The target is a metallohydrolase from Pseudomonadota bacteria, or possibly one domain of it. The site lies mostly on loops, with some helix and strand, and mixes greasy, polar and charged side chains.

Target sequence: MQQLFPDLWQTAAQYPFGPAVTTHAYLWLRADGNVLFYNTGLAAELDAIERLGGVAWQYLSHRDEVAPSLADIRRRFGARLCCHALEAPFAGRISPVDVAFDAAHTPLANLDVIPTPGHTPGSTCYRIRSAHGPTYLFTGDTLFPDGAGWGTYVAAAQRDTLRQSLALLRDPAPDVVLSSAARDPDGYRRLTGPDWQRVLDEAIDSLR

Starting binder, a nanobody of 112 residues: EVQLVESGGGLVQAGGSLRLSCVASGITDGFKFAAWYRQPPGNERDWVATILDGTTYYADSVKGRFTVSRDNAKNTLYLQMNSLEPEDTATYYCWDMVKVIWGQGTLVTVSS

Every structure and binding effect here is computed, not measured. Numbering runs sequentially along each chain rather than by an antibody scheme. Each step makes swaps in the binder and is compared with the baseline, the best design so far.

Is M97N a gain, a loss or neutral for binding?

Prediction: Gain, and N97 enters the baseline. In the binder's CDR3 loop, methionine rests against target H119 and Y153, while asparagine keeps only Y153. Binder K32 also ends up near the like-charged target R159. These contacts do not explain the gain, but a small polar side chain may suit this spot better than a greasy one.

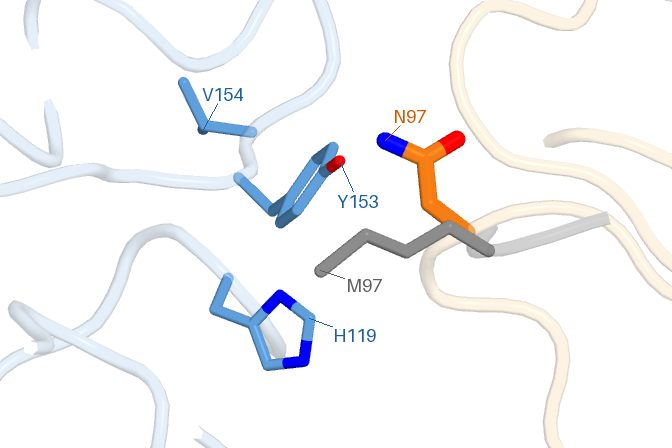
M97N beside target H119, Y153 and V154, with the old side chain gray, the new one orange and target residues blue. These views use one predicted model apiece and draw its polar contacts as dashes; a bond that most other predictions lack is treated as absent in the text.

What does W95M/I101T do to binding?

Prediction: Binding becomes much weaker, and the baseline stays. Before these CDR3 swaps, W95 lies against target F17 and I101 against target F90. The variant cannot be placed reliably on the target. Shrinking both side chains plausibly strips two phenylalanines of their hydrophobic partners, though either swap could be the main cause.

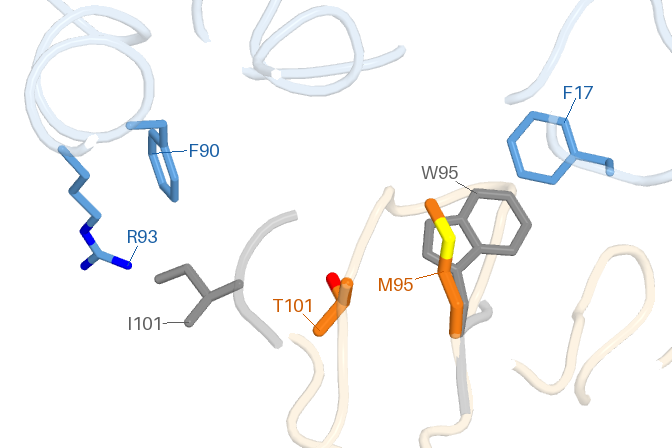
W95M/I101T laid onto the earlier design's pose, with target F17, F90 and R93.

A colleague thinks N97W/I101R binds more poorly than the baseline. Is that true?

Prediction: Yes, far more poorly, so both swaps are dropped. Tryptophan reaches beyond target Y153 to V154 and A155. Arginine still meets target F90 but brings its positive charge close to target R93. Binder V100 loses target R63, and K32 is no longer near target R159. Bulk at 97, repulsion at 101 or both may be responsible.

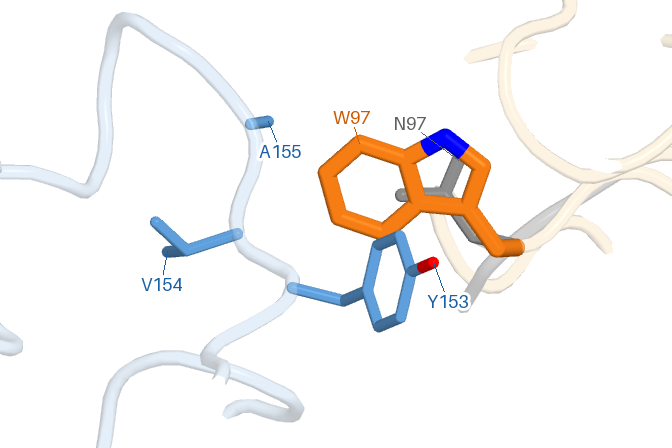
N97W with target Y153, V154 and A155.

How would you label Y57Q: gain, loss or neutral?

Prediction: Loss, so Y57 stays. Both tyrosine and glutamine at this CDR2 position touch target P19 and A20. With the partners unchanged, the difference may lie in fit: a flat aromatic ring generally stacks on proline better than a flexible amide does.

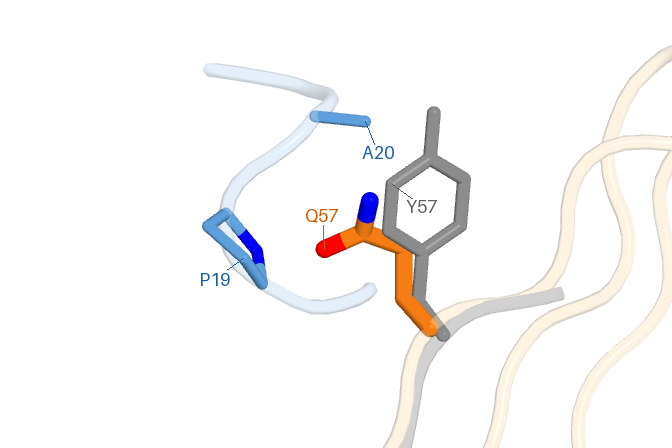
Y57Q with target P19 and A20.

What consequence does L52Y/K99E have for binding?

Prediction: Binding becomes stronger, and both swaps join the baseline. In CDR2, leucine touches only target R183, whereas tyrosine spans R183 and V21. In CDR3, lysine has no lasting partner, while glutamate grazes target R63, H119 and T120. A ring can lie along an arginine, and a negative charge should suit the vicinity of R63, so either swap could contribute.

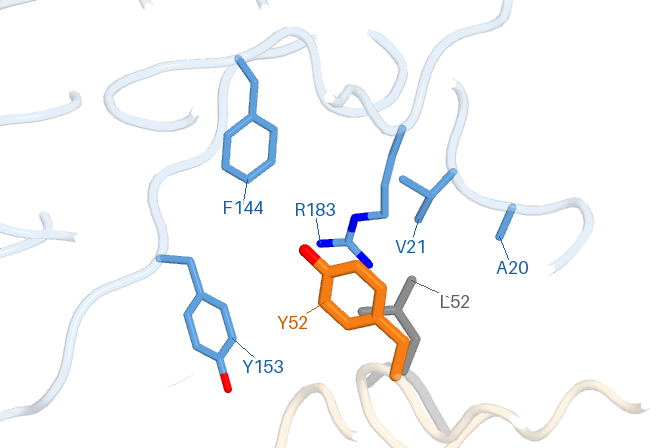
L52Y with target A20, V21, F144, Y153 and R183.

Is my colleague correct that K32H/Y52I binds more poorly than the baseline?

Prediction: Yes, binding weakens, and neither swap is kept. In CDR1, K32 leans on target Y153, but histidine finds no consistent contact. Isoleucine at 52 only skims target A20, V21 and R183, where tyrosine sits firmly on the last two. Both positions lose packing, so the blame cannot be divided.

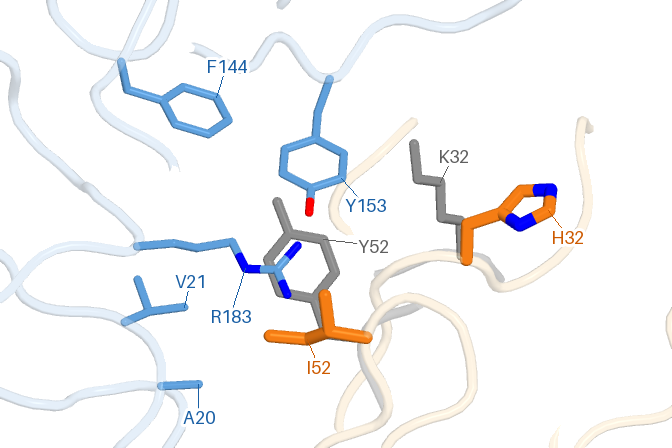
Y52I and K32H with target A20, V21, F144, Y153 and R183.

Does Y52T count as a gain, a loss or neutral?

Prediction: A large loss, so Y52 remains. Threonine gives up target V21 and hardly reaches R183. Over in CDR3, binder V100 also loses target H119 and T120. This lone swap shows that position 52 matters, probably because the tyrosine ring bridges a gap that shorter side chains leave partly open.

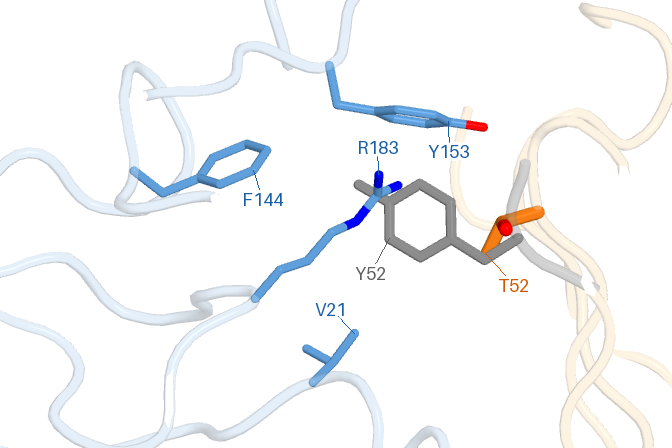
Y52T with target V21, F144, Y153 and R183.

How does D29F/F33Y affect binding?

Prediction: Binding becomes much weaker, and the baseline holds. Both positions are in CDR1. D29 only brushes the target stretch from Y153 to A156, while F33 nestles among target F17, V21 and Y153 and hydrogen bonds to Y153 through its backbone. No dependable pose emerges for the variant. An added hydroxyl may not fit the hydrophobic niche around 33, but the new ring at 29 could also be at fault.

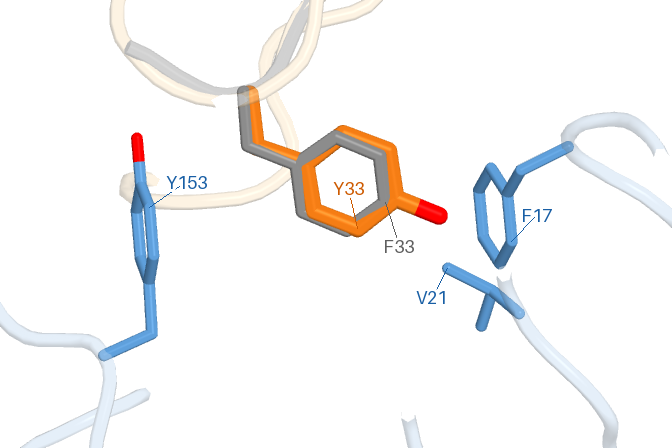
F33Y laid onto the earlier design's pose, with target F17, V21 and Y153.

A colleague expects D53L/D96Q to bind better than the baseline. Do you agree?

Prediction: No, it binds far more poorly and is set aside. D53 in CDR2 forms a salt bridge with target R183, and D96 in CDR3 lightly touches target Y153. The variant's position on the target is uncertain. Leucine cannot make the salt bridge, which is a likely cause, although D96Q is not tested separately.

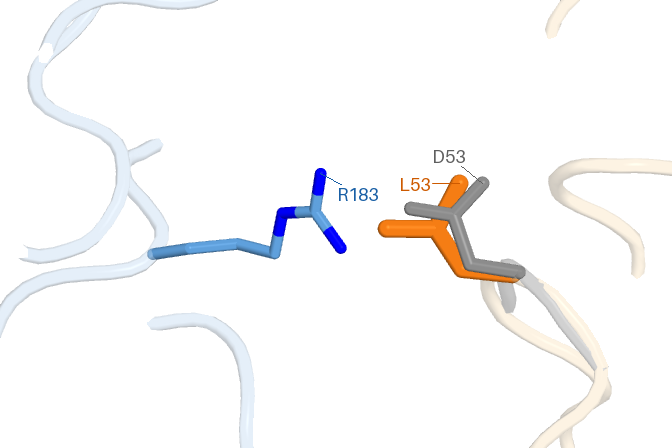
D53L laid onto the earlier design's pose, with target R183.

Gain, loss or neutral: which describes N97F?

Prediction: A large loss, so N97 stays. Phenylalanine keeps target Y153 and adds F17, D64 and H119. More contact is not necessarily better: a nonpolar ring pressed against an aspartate and a histidine may cut them off from water without offering hydrogen bonds in return.

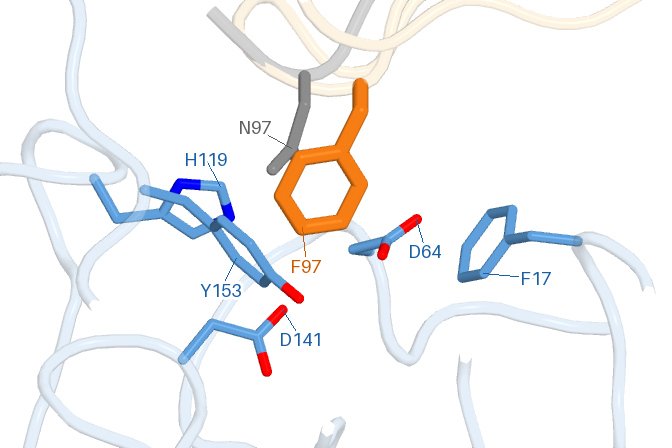
N97F with target F17, D64, H119, D141 and Y153.

What happens to binding with T50L?

Prediction: Binding becomes much weaker, and T50 is retained. This CDR2 threonine hydrogen bonds to the backbone of target F17. With leucine, no trustworthy arrangement of the complex is found. Leucine lacks the hydroxyl and is larger, so it may both remove the bond and crowd the target loop.

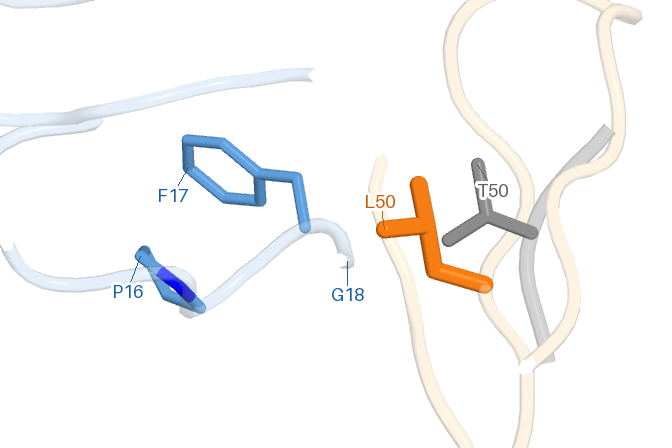
T50L with target P16, F17 and G18.

Is it true, as my colleague thinks, that N97M/V98I binds more poorly than the baseline?

Prediction: Yes, it is weaker, and the baseline is unchanged. Methionine regains target H119 alongside Y153. Next door in CDR3, isoleucine keeps valine's contact with target Y153 and adds A155. Since methionine is the poorer choice in the first step, it is the likelier culprit, and the effect of I98 remains open.

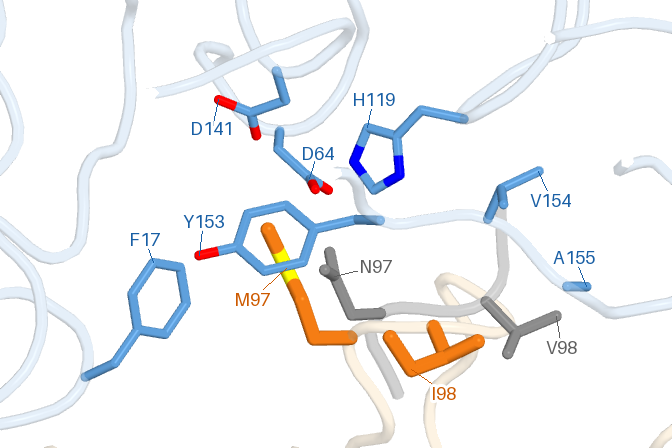
N97M/V98I with target F17, D64, H119, D141, Y153, V154 and A155.

Would you call N97I a gain, a loss or neutral?

Prediction: A large loss, and the swap is discarded. Isoleucine touches target H119 as well as Y153, while binder V100 trades target H119 and T120 for F90. The branched side chain appears to disturb how CDR3 sits. Even a hydrophobic residue without a ring fares worse here than asparagine.

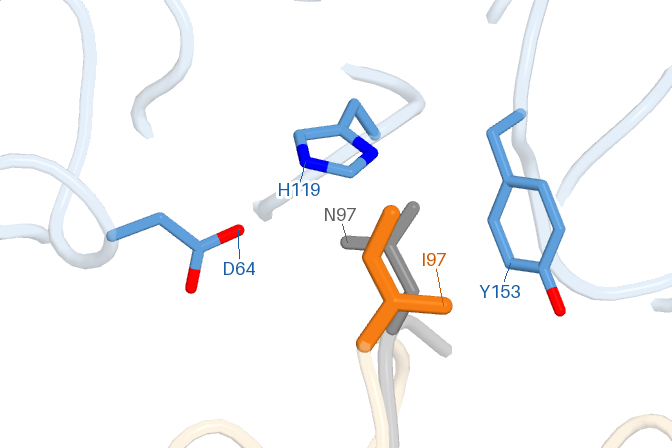
N97I with target D64, H119 and Y153.

What effect does G30S/V98I have on binding?

Prediction: Binding becomes stronger, and both swaps are carried forward. Position 30 in CDR1 makes no persistent target contact as either glycine or serine. Isoleucine at 98 again extends from target Y153 to A155. That added packing is the visible explanation, but serine might help by restraining its loop, so neither swap earns sole credit.

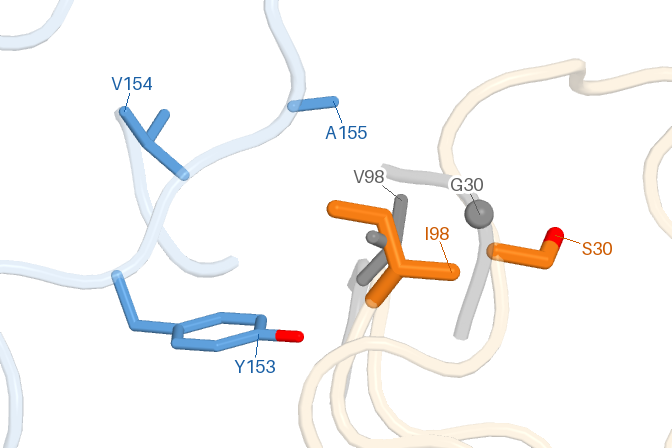
V98I and G30S with target Y153, V154 and A155.

My colleague believes I98Y binds better than the baseline. What is your opinion?

Prediction: No, it binds much more weakly, so I98 stays. Tyrosine keeps target A155 but loses Y153, and binder K32 comes near the positive target R159. The ring may be too large to settle where isoleucine touches both partners.

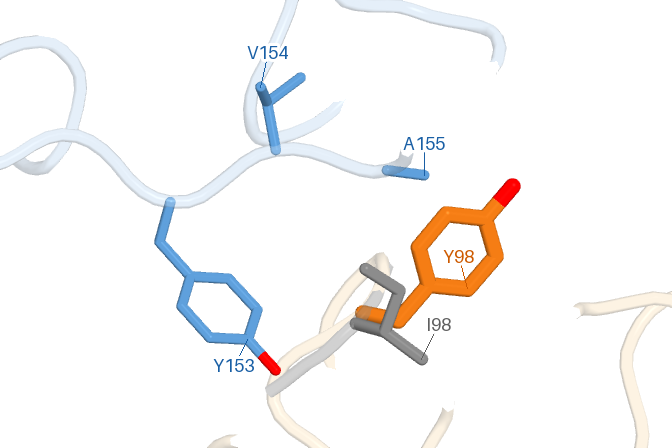
I98Y with target Y153, V154 and A155.

Should N97M/E99R be labelled gain, loss or neutral?

Prediction: A large loss, and neither swap is adopted. In the baseline, N97 rests on target Y153 and E99 sits at the edge of target R63, H119 and T120. The variant yields no reliable complex. Methionine is already disfavored at 97, and a positive charge at 99 may add repulsion from R63.

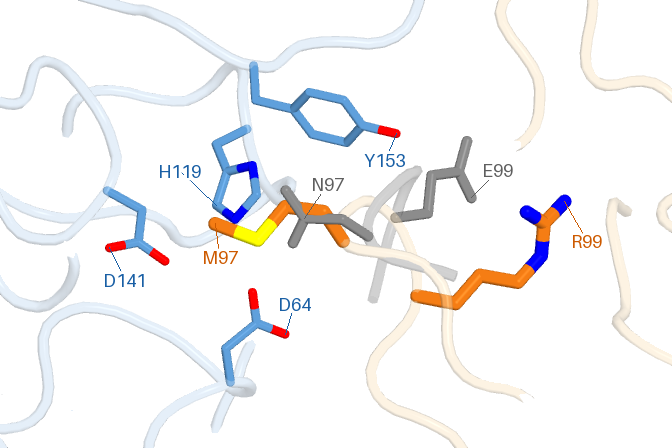
N97M/E99R with target D64, H119, D141 and Y153.

What consequence does Y57W/I98L have for binding?

Prediction: Binding becomes weaker, and the baseline stands. Tryptophan keeps tyrosine's partners, target P19 and A20, and leucine keeps isoleucine's, target Y153 and A155. The contacts do not account for this loss, though side-chain shape at either position may matter.

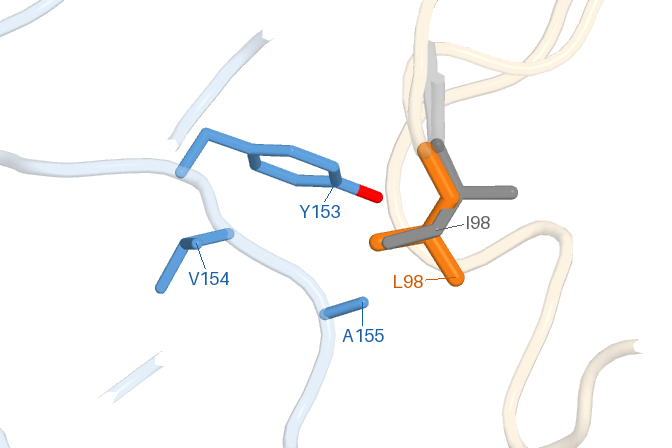
I98L with target Y153, V154 and A155.

The best design overall carries G30S/L52Y/M97N/V98I/K99E. It is predicted to bind far better than the starting nanobody, with a confidently modelled interface.

Final sequence: EVQLVESGGGLVQAGGSLRLSCVASGITDSFKFAAWYRQPPGNERDWVATIYDGTTYYADSVKGRFTVSRDNAKNTLYLQMNSLEPEDTATYYCWDNIEVIWGQGTLVTVSS

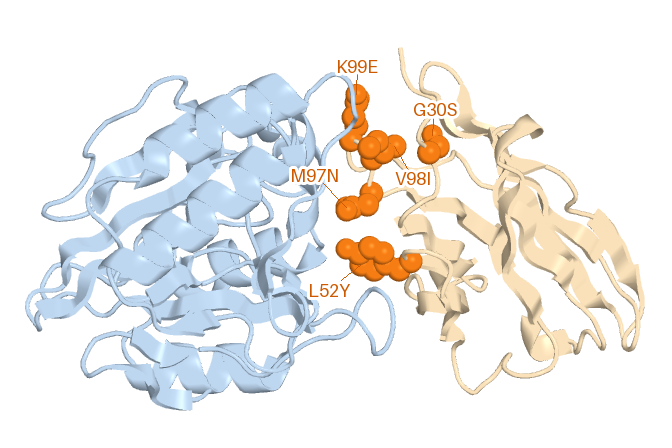
The whole final complex, with the target pale blue, the binder pale orange and side chains that differ from the start as orange spheres.

The predictions favor a binder that grips the target loop from P16 to V21 with both rings and hydrogen bonds. Binder F33, W47 and W95 surround target F17, and Y57 covers P19 and A20, where glutamine does worse. Binder T50 and framework residues Y37 and W47 hydrogen bond to that loop's backbone. At target R183, the preferred pairing is tyrosine at 52, which also reaches V21, and aspartate at 53 for the salt bridge.

Around target Y153, which binder F33 also holds, the predictions favor small, polar asparagine at 97 and a compact, branched hydrophobic residue at 98. Binder V100 rests on target R63, D64, H119 and T120. Glutamate at 99 and serine at 30 belong to the best design, but neither is tested alone.

The clearest things to avoid, by these predictions, are large or greasy side chains at 97, tyrosine at 98, a small residue at 52 and leucine in place of the hydroxyl-bearing T50. Paired swaps also argue, less firmly, against shrinking W95 or I101, losing the charge at 53, or placing arginine at 99 or 101 near the target's own arginines.